A binder for this site has to cover a mostly helical surface where aromatic rings and sulfur-containing side chains lie beside charged and polar groups. Burying the nonpolar parts is generally favorable, but polar groups that lose their water need partners in its place. The target is a DUF4214 domain-containing protein from Aurantimonas endophytica, possibly just one domain of it, and the design is a 90-residue minibinder. Every structure and every change in binding described here comes from computation, not experiment.

Target sequence: MALTTHDVIGYYSLILGEKPEPMEVAYYLQMFEDVWSLRQRLEFIANCRASSALSARTHQAAPAENHATASIKN

Starting binder: MSEERKERFIELPLGELREIAGYLERQGDPEMERPIELIKEAIELFEAVANGEDFEEVKEEIIELLEELEGQSEQMALVAQPYLTVIRKM

Backbone model:
Amino acid sequence: MALTTHDVIGYYSLILGEKPEPMEVAYYLQMFEDVWSLRQRLEFIANCRASSALSARTHQAAPAENHATASIKN
Amino acid sequence: MSEERKERFIELPLGELREIAGYLERQGDPEMERPIELIKEAIELFEAVANGEDFEEVKEEIIELLEELEGQSEQMALVAQPYLTVIRKM
Repeated sequence: MALTTHDVIGYYSLILGEKPEPMEVAYYLQMFEDVWSLRQRLEFIANCRASSALSARTHQAAPAENHATASIKN
Repeated sequence: MSEERKERFIELPLGELREIAGYLERQGDPEMERPIELIKEAIELFEAVANGEDFEEVKEEIIELLEELEGQSEQMALVAQPYLTVIRKM
């Protein structure tokens, strides 16, 4: 099952949330020969990014957000 | 494989390896100290190519670093394997 340009563009955009440059598409086509390997890699990169975002979000006490809205909304 | 394609080839690994090294450093896992060192050494060699070094002169060193990284753990093999697949074909 051969990997296509459309596969790379589609999975890259879906998993990483951004458009790949043409050079990145060409690179992934050389690195991987099937969709499963491509997805595994893209999900690994996404997990690296999500761990950074999750770590920042799960930091206890984000008082700046709570400060501003306590008296305005229910 | 054209010389121009080989040079463009190194830009993606640099970006990905820098991102992975940063992620591993943030995890703070002492078992990742050696993998992080290997990744940073590979980054230095890819940076040398980006700055004008001949890829053929550093190719074997990059392969050796990536093979050592591949041997660190199953997780690090998944990091290294895609780059080795492309480089070995060059």

The binder meets the target with helices 1 and 4. Each mutant is made from and compared with the reference, the best design so far, which at first is the starting binder. All swaps are in the binder.

Is the Y23F, R26Q mutant better, worse or tied?

Prediction: Tied. In helix 1, Y23 rests against the target's C48 and S51, and phenylalanine keeps these contacts while adding F44 and N47. The binder's R26 hydrogen-bonds to the backbone of target S52, whereas glutamine only grazes that area. Binder R8 also gains a salt bridge to target E21. Either the changes offset each other, or the lost hydroxyl and hydrogen bond matter little.

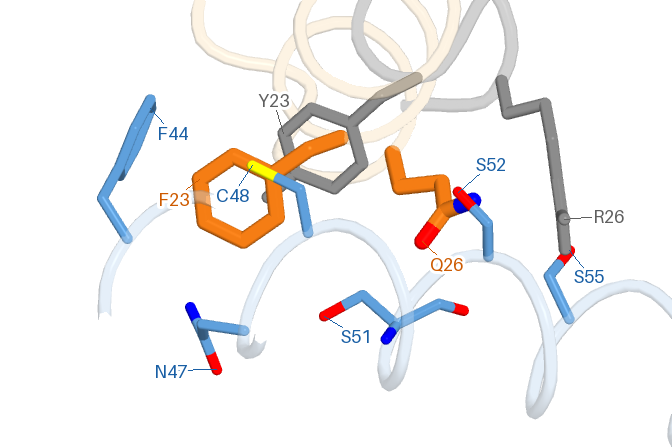
Y23F and R26Q near target F44, C48, S51 and S52, with old side chains in gray, new ones in orange and target residues in blue. Only one of the repeated predictions is pictured each time, with dashes for its possible hydrogen bonds; some don't hold up in repeat predictions, and the text doesn't count them.

Does combining L12M with E16R raise binding?

Prediction: It doesn't; it lowers it sharply. In the reference, helix 1 sets L12 against the target's E24, Y27 and Y28, while E16 hydrogen-bonds to target Y28 and forms a salt bridge with target R41. The mutant cannot be placed reliably, so its contacts are unknown. Putting a positive charge opposite R41 is a plausible cause, though neither swap is tested alone.

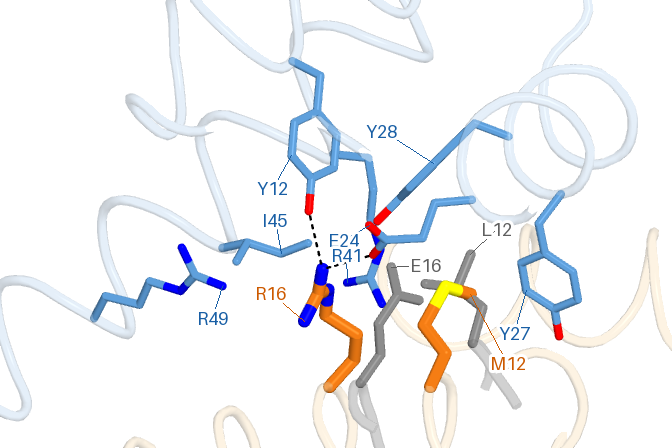
E16R and L12M with target E24, Y27, Y28 and R41.

Does T85N hurt binding?

Prediction: No, binding is essentially unchanged. T85, in helix 4, only brushes the target's Q30 and M31. Asparagine makes a hydrogen bond to the M31 backbone, but at the edge of an interface such a bond may do little more than replace one to water.

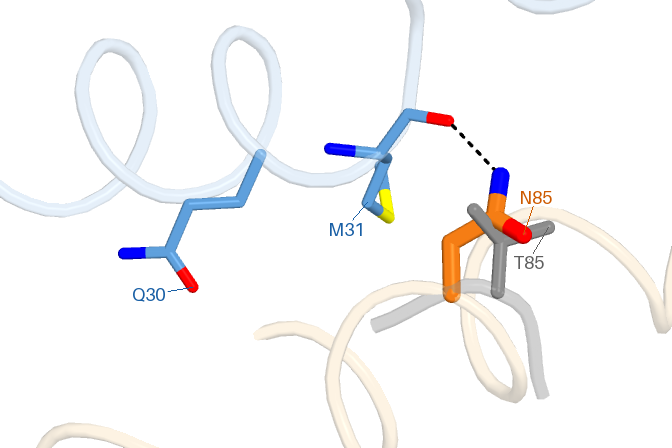
T85N beside target Q30 and M31.

Could F9R and L12G together weaken the interaction?

Prediction: Unlikely; it should stay similar. Both helix 1 residues originally lean on the target's Y27. Arginine finds no lasting partner, and glycine retains only a faint touch on target E24. Binder R8 also loses target M23, while binder P13 gains target M31. That so much packing can go suggests that this end of the helix is not the main anchor.

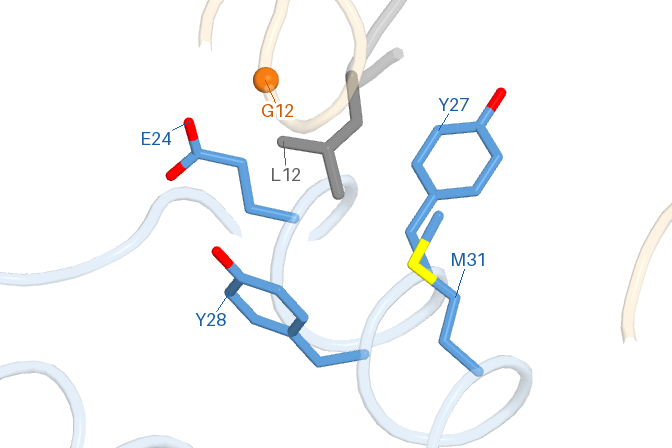
L12G with target E24, Y27, Y28 and M31.

Is there any binding benefit from Y23Q with R26K?

Prediction: No benefit, no harm. Glutamine at 23 trades the ring's contacts with target C48 and S51 for contacts with C48, R49 and S52, including hydrogen bonds to S52. Lysine at 26 still touches S52 but loses arginine's hydrogen bond, and binder L78 picks up target Q40. This serine-rich patch seems to accept polar contacts about as readily as a ring.

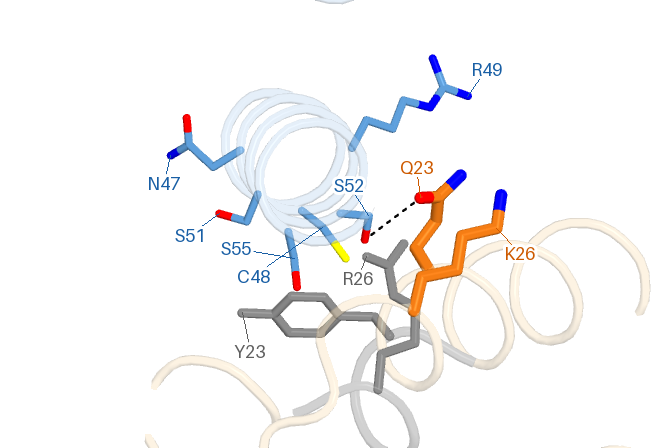
Y23Q and R26K near target C48, R49, S51 and S52.

Which label fits E19D: better, worse or tie?

Prediction: Tie. E19, in helix 1, forms a salt bridge with the target's R49, and aspartate preserves it despite being one carbon shorter. The long, flexible arginine can presumably adjust to either acid.

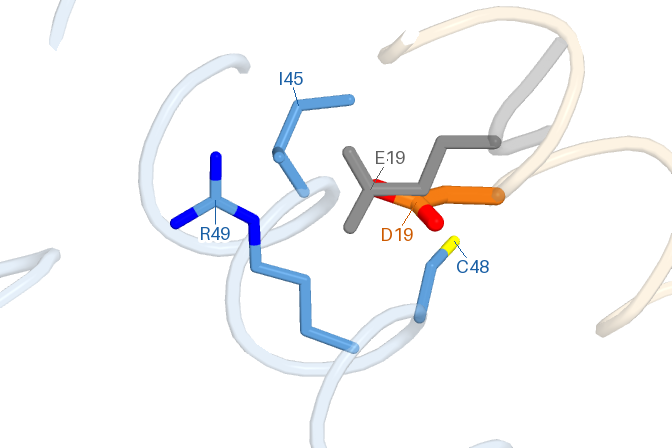
E19D with target I45, C48 and R49.

Does pairing Y23Q with V79Q raise binding?

Prediction: It doesn't; it lowers it. In the reference, Y23 covers the target's C48 and S51, and V79 in helix 4 sits against the target's F44. The mutant's position on the target is uncertain. Since Y23Q is tolerated alongside R26K, suspicion falls on the polar amide that replaces valine next to the F44 ring, although the combination could be responsible.

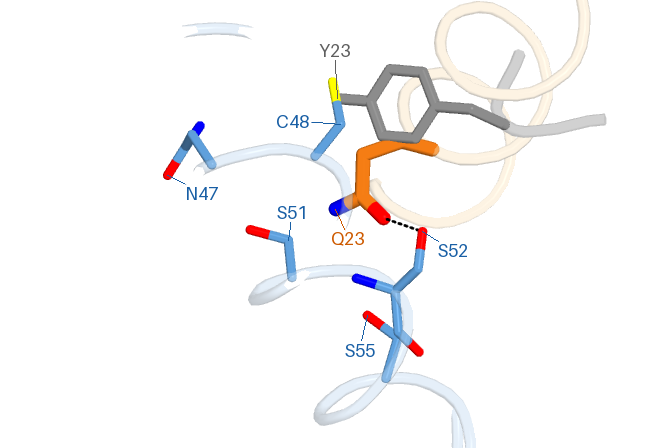
Y23Q near target N47, C48, S51 and S52.

Do E19D and Y23F together hurt binding?

Prediction: No, binding stays about level. Aspartate keeps glutamate's salt bridge to the target's R49, and phenylalanine keeps tyrosine's contacts with the target's C48 and S51. Both swaps conserve the relevant chemistry, and the hydroxyl at binder position 23 again looks dispensable.

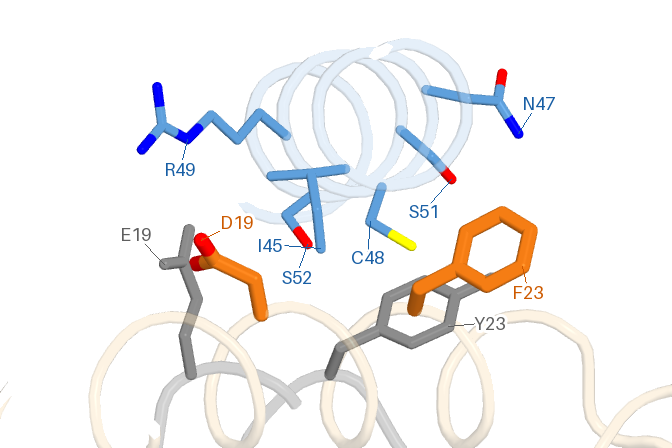
Y23F and E19D with target C48, R49 and S51.

Could R26E with P82E weaken the interaction?

Prediction: Yes, it likely weakens it. The swaps remove R26's hydrogen bond to the target's S52 backbone and replace the helix 4 proline that nestles against the target's M31 and F32. No dependable model of the new contacts emerges. Mutants with glutamine or lysine at 26 hold level, so a charge beside the nonpolar M31 and F32 is a reasonable suspect, but the acid at 26 may also contribute.

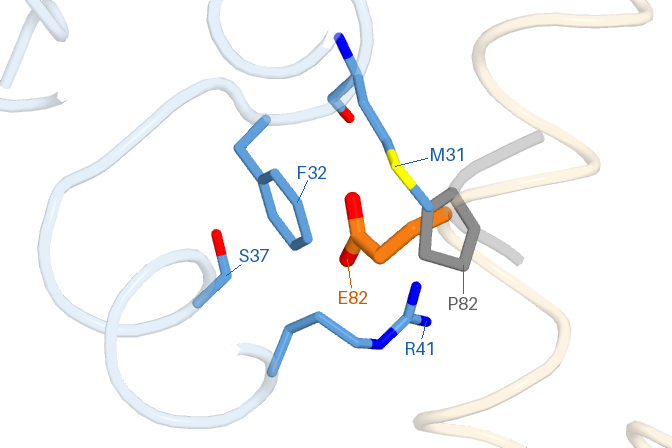
P82E with target M31, F32, S37 and R41.

Is anything gained in binding from E16L with Y83A?

Prediction: Nothing; the pair is a severe liability. Leucine cannot reproduce E16's bonds to the target's Y28 and R41. Alanine removes the helix 4 ring that lies against target Y27, M31 and R41, along with its hydrogen bond to R41. The mutant has no trustworthy docked arrangement, perhaps because R41 loses both polar partners, but the two effects cannot be separated.

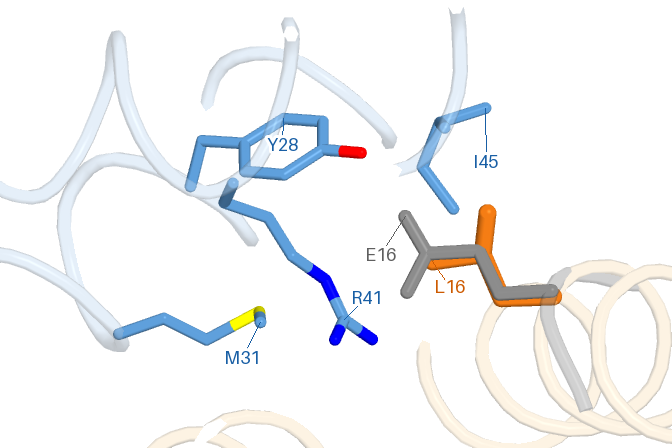
E16L with target Y28, M31, R41 and I45, the mutant laid onto the earlier design's pose.

Does F9L come out better, worse or tied?

Prediction: Tied. Leucine rests against the target's Y27 just as phenylalanine does. Together with the earlier mutant carrying arginine here, this suggests that binder position 9 has no particular need for an aromatic ring.

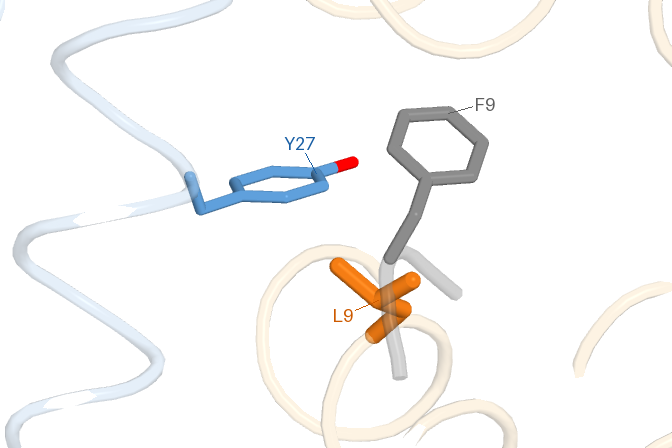
F9L beside target Y27.

Is binding raised by E16L with I20L?

Prediction: It isn't; it falls steeply. The binder again loses the carboxylate that engages target Y28 and R41. One helical turn away, I20 contacts the target's F44 and I45, and leucine changes its branching while staying hydrophobic. The new contacts cannot be read with confidence. Losing the acid is the more drastic chemical change and recurs in every steep drop so far, making it the likelier cause.

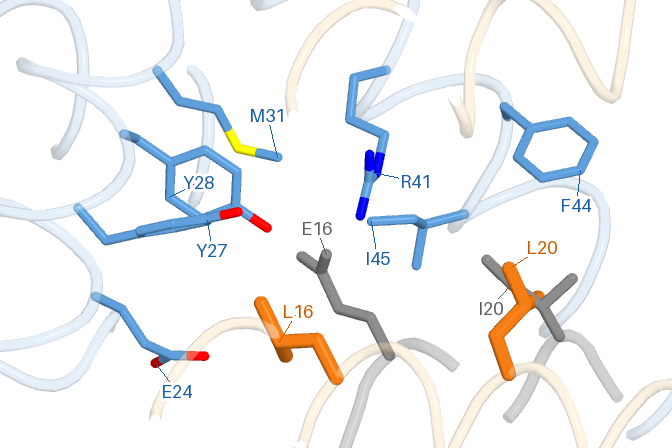
E16L and I20L with target Y28, R41, F44 and I45.

Does I20M with R26K hurt binding?

Prediction: No, it hardly moves. Methionine keeps isoleucine's contact with the target's F44 and exchanges I45 for R41. Lysine gives up the hydrogen bond to target S52 and only skims S52 and S55. Elsewhere, binder R8 reaches target A26 and Y27, and binder E16 gains a hydrogen bond to Y27. Position 20 appears to have room for a different hydrophobic shape.

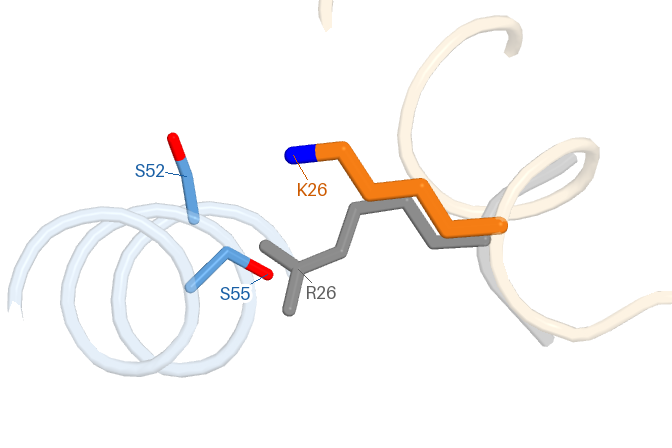
R26K near target S52 and S55, the old binder laid onto the new pose.

Could E19L with T85V weaken the interaction?

Prediction: Unlikely; it should strengthen it. Leucine at 19 abandons the salt bridge to the target's R49 and instead lies against C48 and R49. Valine at 85, like threonine, only lightly touches target Q30 and M31, while binder Y23 gains contact with target F44. Covering the cysteine and the arginine's carbon chain may be worth more than an exposed ion pair, though neither swap is isolated. This mutant becomes the reference, carrying both swaps forward.

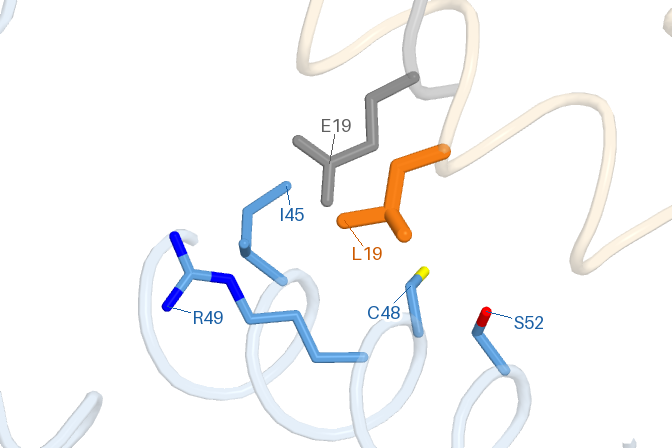
E19L with target I45, C48, R49 and S52.

Is there any binding benefit from Y83F?

Prediction: Yes, a large predicted benefit. In the current reference, Y83 contacts the target's M31 and R41 and hydrogen-bonds to R41. Phenylalanine keeps only the packing against R41. In helix 1, F9 and L12 gain target M23, and E16 gains a hydrogen bond to target Y27. The swap removes just a hydroxyl, which may be costly to bury or may keep the helices from settling, but the local contacts alone do not explain the size of the gain. Y83F joins the reference.

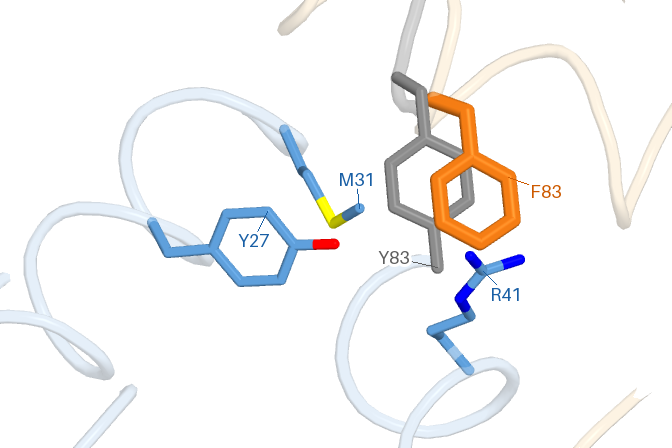
Y83F with target Y27, M31 and R41.

How would you tag Y23M: better, worse or tie?

Prediction: Tie. Methionine touches the same target residues as the reference's tyrosine: F44, C48 and S51. A flexible chain seems to cover this patch as well as a ring does, in keeping with the position's earlier tolerance. The reference keeps Y23.

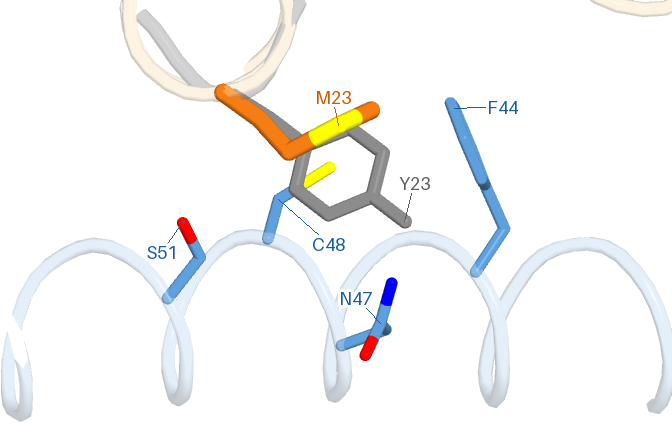
Y23M with target F44, N47, C48 and S51.

Do P13M and V79I together raise binding?

Prediction: They do. Methionine takes over proline's contact with the target's Y27, and isoleucine retains valine's packing against target F44 and its backbone hydrogen bond with target R41. Target M23 shifts from binder F9 and L12 to E4 and R5, and binder R8 forms a salt bridge with target E21. Removing a proline may regularize helix 1, and isoleucine may fill more space beside F44, but the credit cannot be divided. Both swaps enter the reference.

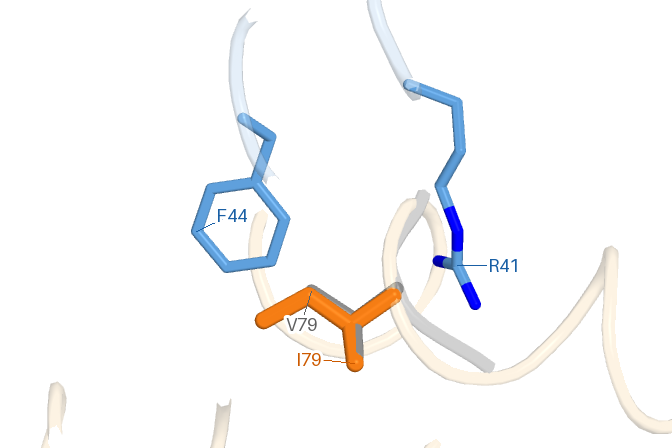
V79I with target R41 and F44.

Does E16Y with L19F hurt binding?

Prediction: Yes, it hurts binding badly. In the reference, E16 hydrogen-bonds to the target's Y27 and Y28, touches I45 and pairs with R41, while L19 rests on the target's R49. With rings at both positions, the binder has no reliable placement. Tyrosine cannot supply the negative charge, and the added bulk of either swap may crowd the interface.

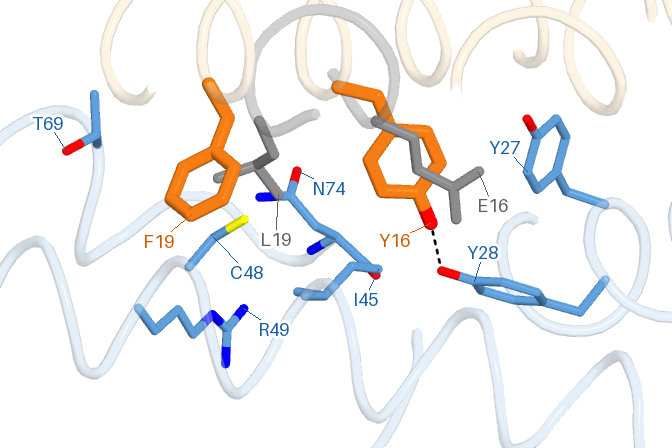
E16Y and L19F with target Y27, Y28, I45, C48 and R49.

The best design overall is the last reference, carrying P13M, E19L, V79I, Y83F and T85V. Its interface is modelled with confidence, and it is predicted to bind far better than the starting binder.

Final binder: MSEERKERFIELMLGELRLIAGYLERQGDPEMERPIELIKEAIELFEAVANGEDFEEVKEEIIELLEELEGQSEQMALIAQPFLVVIRKM

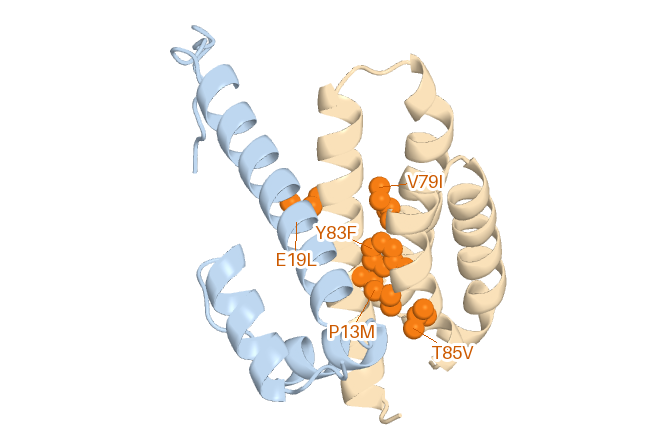
The whole final complex, with the target in pale blue, the binder in pale orange and side chains that differ from the start as orange spheres.

The predictions favor a binder that keeps glutamate at 16, facing the target's Y27, Y28 and R41, and surrounds it with nonpolar packing. Every mutant lacking that glutamate fares far worse, although each also carries a second swap. At binder position 83, phenylalanine against target R41 is clearly preferred to tyrosine, the only gain traced to a single swap.

Target F44 is best served by hydrophobic side chains, with isoleucine or methionine at binder position 20 and isoleucine or valine at 79, while proline at 82 suits target M31 and F32. Leucine at 19 with valine at 85, and methionine at 13 with isoleucine at 79, are favored as pairs. Binder positions 9, 12, 23 and 26 allow more variety, and an extra hydrogen bond from 85 brings no predicted advantage.

The changes to avoid are those found in the mutants predicted to bind worse: above all, losing the acid at 16, and, less certainly, putting a polar or charged side chain at 79 or 82, shrinking 83 to alanine, or crowding 16 and 19 with rings.